Our target is an HPt domain-containing protein from Cytophagales. The site we care about is a largely helical surface, and facing it is a 63-residue minibinder that makes its contacts mainly through two helices.

The target sequence: MFSSTQPILSINTTDISSLVGVVFEFFANPNENNLSLIKKNTQKVSEMNESVEKLKNWAWQYADLEYAKKQFQKTQEVEKVVETTYNSLGVLMKSNISEPIHDFLQSFEKLLKNLQSYRSILENDLKNEEIQKELKTLTKRKFNIA

The starting binder: MTIEEQVEEAFEEMARAFLEYRRSKNRGASPEQIERDQAAARRAGREAMRLFKQYLREIEENQ

Structure prediction before any mutation:
Amino acid sequence: MFSSTQPILSINTTDISSLVGVVFEFFANPNENNLSLIKKNTQKVSEMNESVEKLKNWAWQYADLEYAKKQFQKTQEVEKVVETTYNSLGVLMKSNISEPIHDFLQSFEKLLKNLQSYRSILENDLKNEEIQKELKTLTKRKFNIA
Amino acid sequence: MTIEEQVEEAFEEMARAFLEYRRSKNRGASPEQIERDQAAARRAGREAMRLFKQYLREIEENQ
């Protein structure tokens, strides 16, 4: 049983579906209650963004290789869904439908950029670990200790 | 056509239909026209939601 002290990305596709659902509810019934739900979900996206910021501050330190691989794969998956969601909802920006929808879309843009940044950090960590491993292997071969 | 492209087209249609509904309300069209425009916007919204959920299920199945 491994320690549970390592932080993990807790965002999943179900979370994204729940967040976006209120946009569809607004288009079905455009009222103040549904606008309020959009504002509430914008705050939830902001909280997701803060959690990614905390992971970024942690990921550069002492993650082992297996942790970094798992986080990289998960981050790529979530990034893909957030990117597709943002691009799909992006047509609503042209439409100038309402300021709460505009703010909601901007919060997704921030989340996407932050996920991309985190993925880049993880990718660089993985490359650095592989380079150090190869340098150690080449050093052993070069010295050829009997 | 990819599921991603279908989702984008569905969101475009949802936005277009909603704007037609808002336009008919703002210009004081007949109650019957406003109701038709609202029903069309709701149908487009339901279709967009259906395709978006399908897309998310396909991403989960391929992970």

At the outset, the binder's first helix lies against target residues F24, F27 and the stretch from S88 to S95. Its second helix also meets F24 and runs past V20, S17, V81 and T84. Every structure and every effect on binding I describe comes from computation, not from a laboratory measurement. All changes are to the binder, and each is made on the running best.

## Design 1: L19E

Predicted affinity following L19E turns out about the same. On the first helix, leucine rests against the target's S95, whereas glutamate only grazes it. The binder's Q63 also loses the target's E77. Apparently neither contact matters much here, and we keep the starting design.

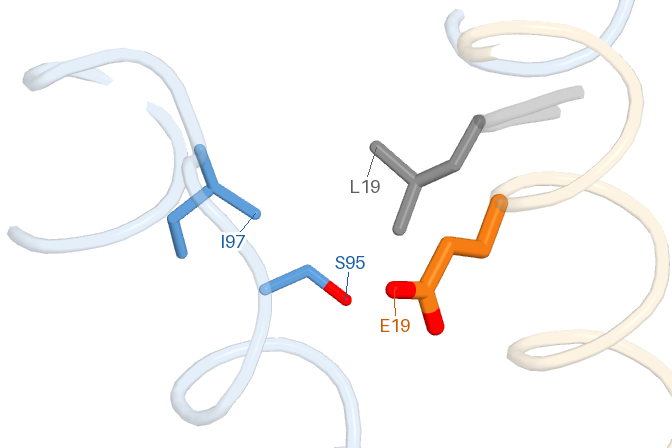
L19E near target residues S95 and I97, with the old side chain gray, the new one orange and the target blue. Only one of the repeated predictions is pictured each time, with dashes for its possible hydrogen bonds; only those that persist from model to model count as bonds in the text.

## Design 2: F11V+M14Y

We can flag F11V+M14Y as making little difference to predicted affinity. Both sit on the first helix. Valine retains the target's F24, S88 and L89 and adds L92, while tyrosine keeps L92 and trades F24 for F27 and I97. The binder's R22 gains a hydrogen bond to the target's N96 backbone, but its F18 and E60 lose their partners. Gains and losses may cancel; neither change stays.

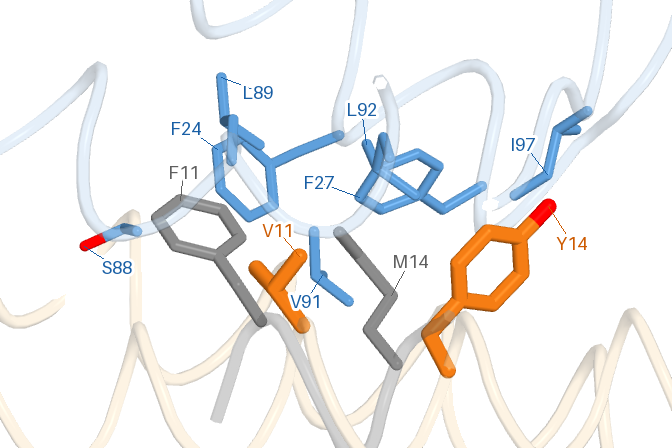
F11V+M14Y among target residues F24, F27, S88, L89, L92 and I97.

## Design 3: F18A

For the F18A variant, the verdict is a greatly improved binder in the prediction. Alanine, on the first helix, still touches the target's F27, as the ring did. The binder's F11 gains the target's V20, L19 loses S95, and E60 comes near the like-charged E77. These contacts don't explain so large a gain. F18A becomes the running best.

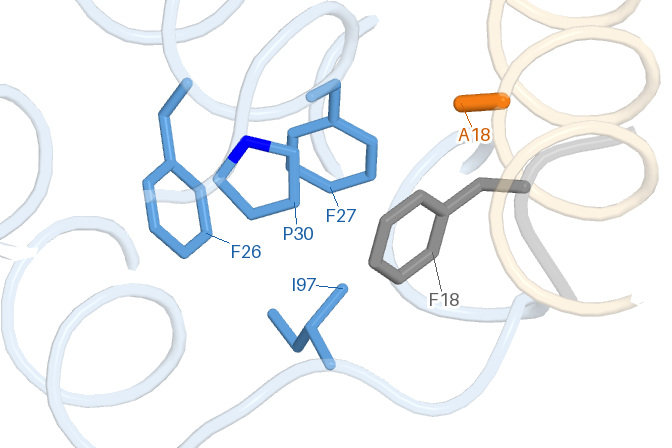
F18A beside target residues F26, F27, P30 and I97.

## Design 4: M49R

Following M49R, computed affinity turns out higher. On the second helix, methionine touches the target's V20 and F24; arginine keeps only F24, where its long aliphatic stem can lie against the ring. Elsewhere, the binder's M14, L19 and F52 gain the target's L92, I97 and F24, respectively. Its F11 and A15 lose V20 and L92, and E4 loses its salt bridge to K80. The benefit may lie in this repacking. We carry M49R forward alongside F18A.

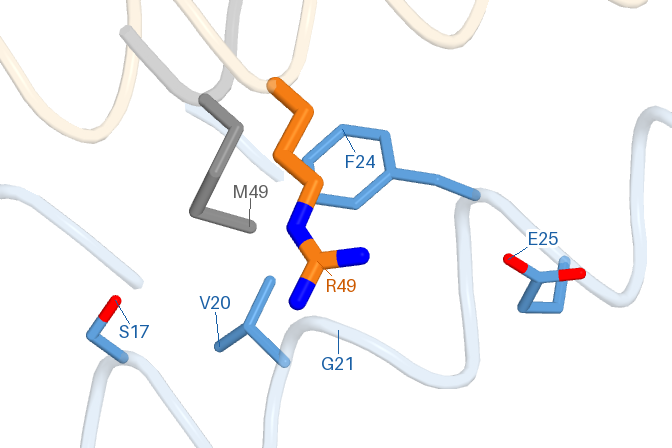
M49R near target residues V20, G21, F24 and E25.

## Design 5: E8D+E60D

E8D+E60D raises a flag for a large predicted loss of affinity. Before, E8 on the first helix touches the target's V91, and E60 on the second touches T13. Now the model cannot place the binder reliably. Aspartate has the same charge but less reach and less liking for helices, and either could matter. We can't say which change is responsible, and keep neither.

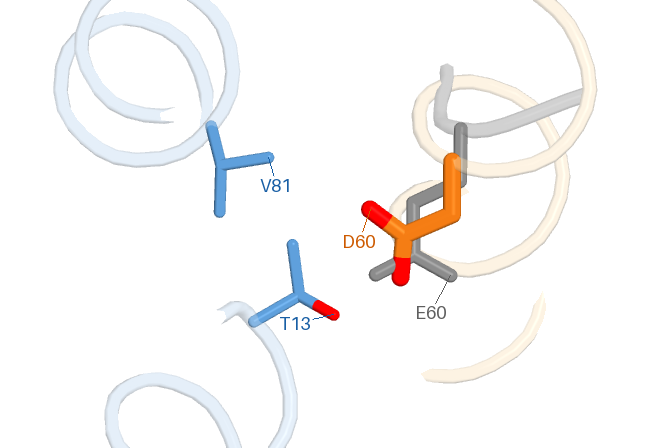
E60D near target residues T13 and V81, with the variant laid onto the earlier design's pose.

## Design 6: F52Y

The verdict on F52Y is an impaired binder, as modelled. This second-helix ring sits against the target's V20, F24, T85 and S88. Tyrosine swaps S88 for S17 and adds a hydrogen bond to T85. Burying a hydroxyl costs it its bonds to water, and in this setting the new bond may not repay that. The running best stands.

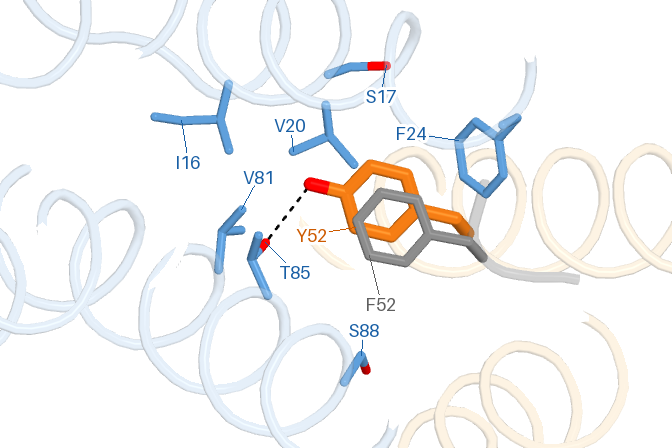
F52Y among target residues S17, V20, F24, T85 and S88.

## Design 7: R42L

Expected affinity after R42L turns out far lower. Arginine, on the second helix, only brushes the target's A28, and leucine makes fuller contact with it. So the contacts don't account for the loss, though this position may prefer a long polar side chain. Arginine stays.

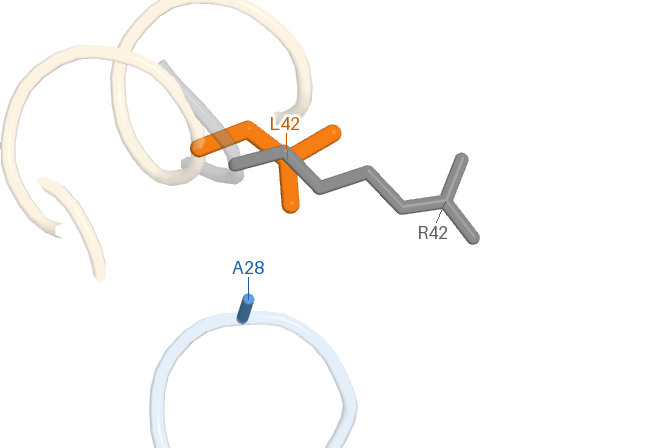
R42L beside target residue A28.

## Design 8: R22H+R49T

For R22H+R49T, the flag is a steep drop in predicted affinity. Histidine, on the first helix, keeps arginine's contacts with the target's P30 and I97 and adds a hydrogen bond to the F27 backbone. Threonine, though, hardly reaches F24. The binder shifts: its F11 and M14 leave the target's L92 and its F52 leaves F24, although new contacts form with V20, L92 and I16. Less cover over F24 is a plausible cause, but the changes aren't separated. We keep neither.

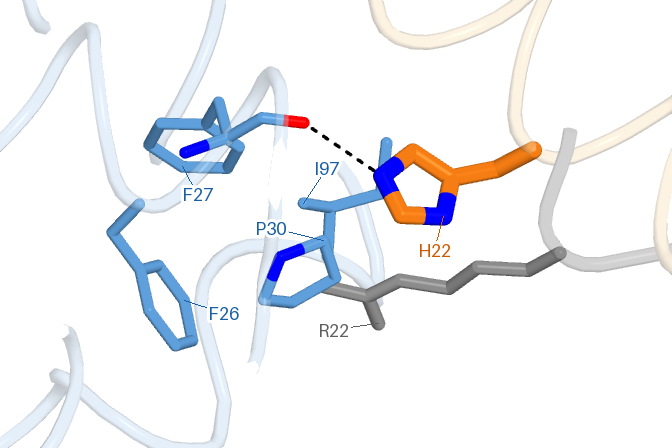
R22H near target residues F26, F27, P30 and I97.

## Design 9: A15H

With A15H, the computed verdict is a much weaker binder. This first-helix alanine sits just at the edge of contact with the target's F27, L92, S95 and I97. Histidine presses against L92 and hydrogen-bonds to S95, while the binder's F11 and M14 lose L92 and its E12 loses V91. Gains elsewhere, including the E4 salt bridge to the target's K80, don't compensate. I infer that the larger ring crowds out its neighbors, and we retain alanine.

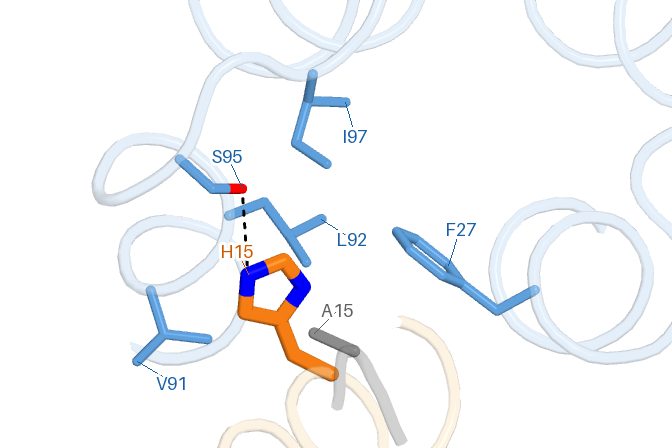
A15H among target residues F27, V91, L92, S95 and I97.

## Design 10: R49G

Predicted affinity following R49G turns out far lower. Glycine removes the side chain lying against the target's F24, and no dependable binding arrangement emerges. It also tends to destabilize helices, so both packing and fold may suffer. We keep R49.

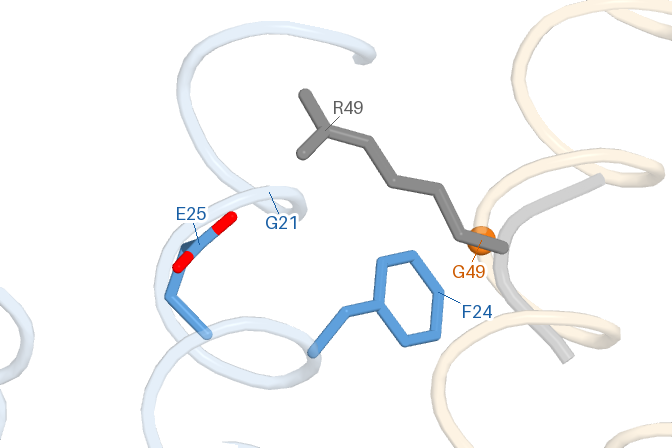
R49G near target residues G21, F24 and E25.

## Design 11: A18E+E60R

We flag A18E+E60R for a large loss in modelled affinity. Glutamate at 18 still touches the target's F27, but brings a charge to a nonpolar patch. Arginine at 60 gives up close contact with T13 and merely skims T13 and T14. The binder's R42 gains a hydrogen bond to the target's A28 backbone, while L19 loses I97. Either change could be at fault, and both are dropped.

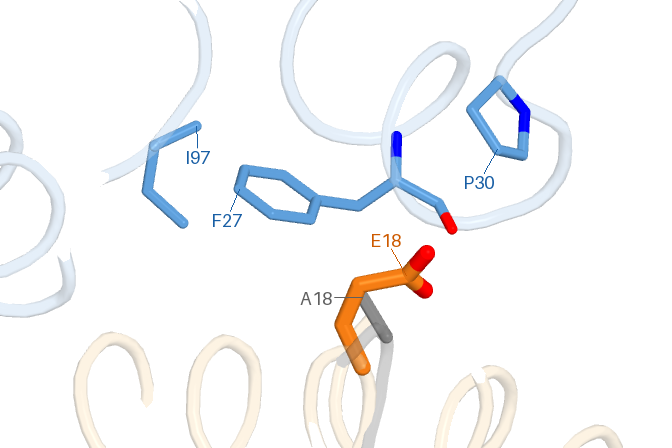
A18E beside target residues F27, P30 and I97.

## Design 12: L19R+F52Y

The predicted verdict for L19R+F52Y is a badly impaired binder. Arginine exchanges leucine's contact with the target's I97 for a hydrogen bond to S95, and the binder's R22 loses I97 too. Tyrosine behaves as in design 6, bonding to T85. The drop is larger than with F52Y alone, which suggests L19R adds a cost, perhaps by uncovering I97. The running best is unchanged.

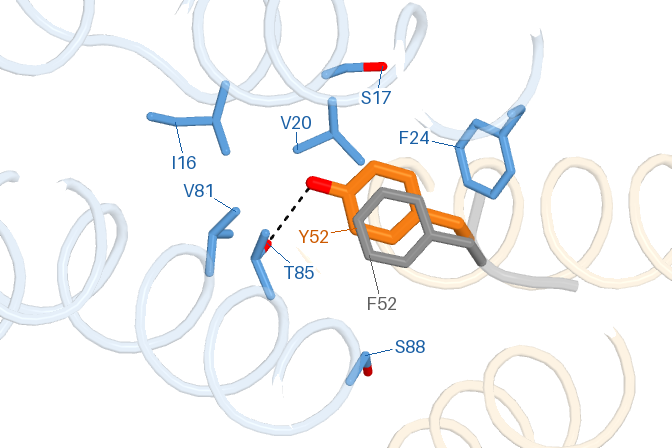
F52Y amid target residues S17, V20, F24, T85 and S88.

## Design 13: A18F+F52Y

After A18F+F52Y, predicted affinity turns out higher. Where alanine touches only the target's F27, the restored phenylalanine reaches F26, F27, P30 and I97, more than it did at the start. Tyrosine again meets S17 and hydrogen-bonds to T85. The binder's E4 gains the target's T84 and its E8 gains N87 and S88, while A48 loses F24.

This differs from design 6 only at position 18, so the ring helps in this setting, probably by filling that nonpolar patch. Whether tyrosine also helps is untested. Both changes join R49 in the running best.

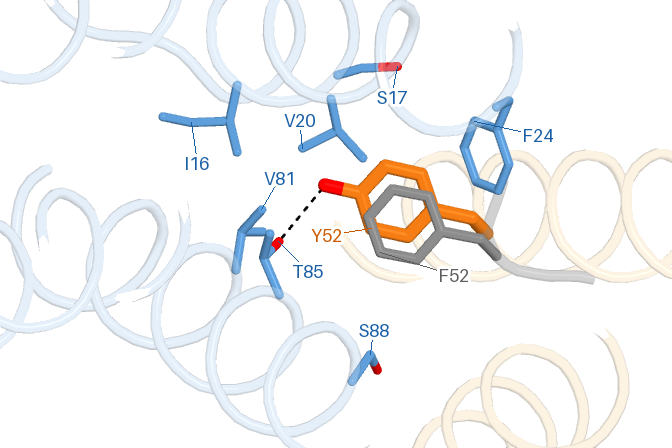
F52Y against target residues S17, V20, F24 and T85.

## Design 14: M14E

The flag on M14E is a sharp fall in expected affinity. Methionine lies against the target's F24 and F27, and with glutamate the model finds no convincing placement for the binder. A charge against those rings is probably costly, whereas the uncharged tyrosine in design 2 was tolerated alongside F11V. Methionine stays.

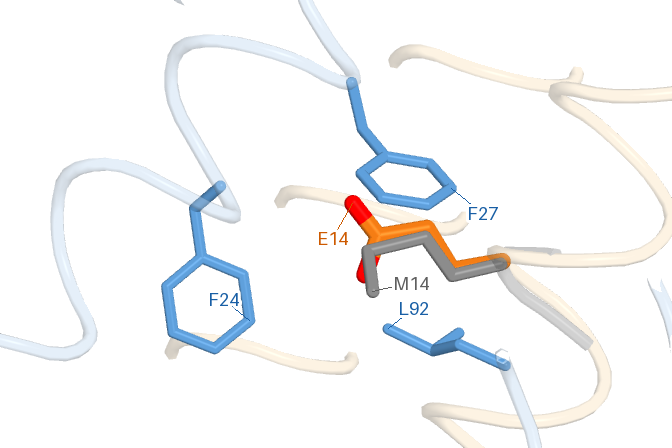
M14E near target residues F24, F27 and L92, with the variant laid onto the earlier design's pose.

## Design 15: F18I

For F18I, the model's verdict is a weaker binder. Isoleucine holds the target's F27 and I97 but loses F26 and P30, and the binder's Y52 loses S17. In this arrangement, the shorter, branched side chain seems to cover the patch less well than a ring. We keep phenylalanine.

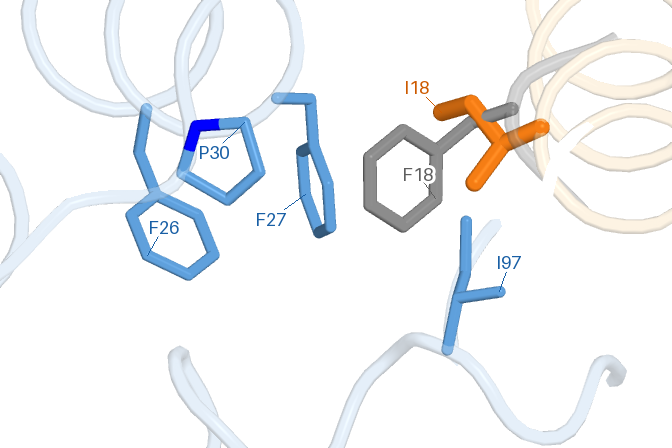
F18I beside target residues F26, F27, P30 and I97.

## Design 16: R42K

Computed affinity following R42K turns out lower. In the running best, arginine rests on the target's A28 and hydrogen-bonds to both its backbone and N29. Lysine keeps the contact and the charge but loses those bonds. That suggests arginine's branched, hydrogen-bonding tip matters beyond its charge, which also fits the leucine result. R42 stays.

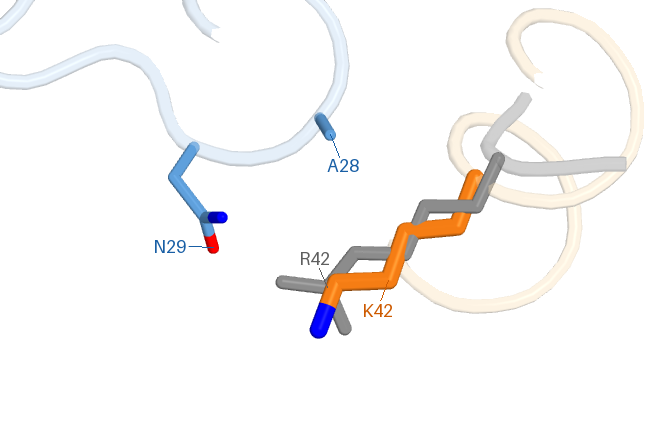
R42K near target residues A28 and N29.

## What the target wants

The overall best is design 13, with a confidently modelled interface and much stronger predicted binding than the start. Since position 18 returns to phenylalanine, the net change is just M49R+F52Y.

The final binder: MTIEEQVEEAFEEMARAFLEYRRSKNRGASPEQIERDQAAARRAGREARRLYKQYLREIEENQ

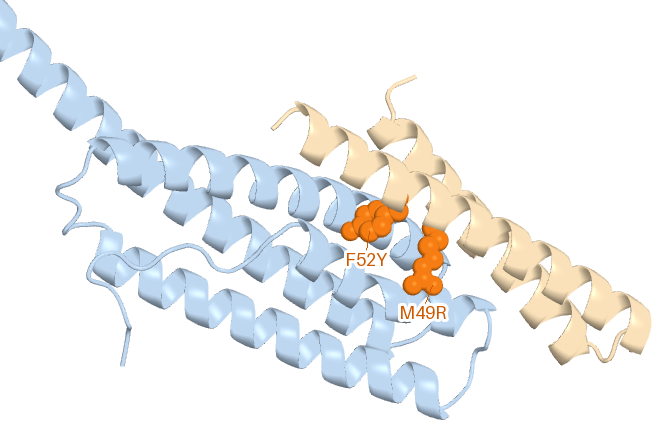
The whole final complex, with the target pale blue, the binder pale orange and the side chains changed by M49R+F52Y as orange spheres.

The predictions favor nonpolar cover for the target's F24, F27 and L92, supplied by the binder's F11 and M14, with a small residue at 15. They favor an aromatic ring at 52, against the target's V20 and F24. Tyrosine there, bonded to T85, comes out ahead only in company with F18, which spans the target's F26, F27, P30 and I97. Alanine at 18 does well beside F52, so judge these positions together.

They also favor arginine at 42, bonding to the target's A28 and N29, and at 49, where it covers F24 and, in the final complex, forms a salt bridge with E25. The binder's Y55, L56 and I59 enclose the target's V81, though none of them is varied here.

The predictions argue against a charge at 14, bulk at 15, glycine at 49, replacing R42 with leucine or lysine, and shortening E8 and E60 together. Above all, they caution against prizing a new hydrogen bond that comes at the expense of the packing around it.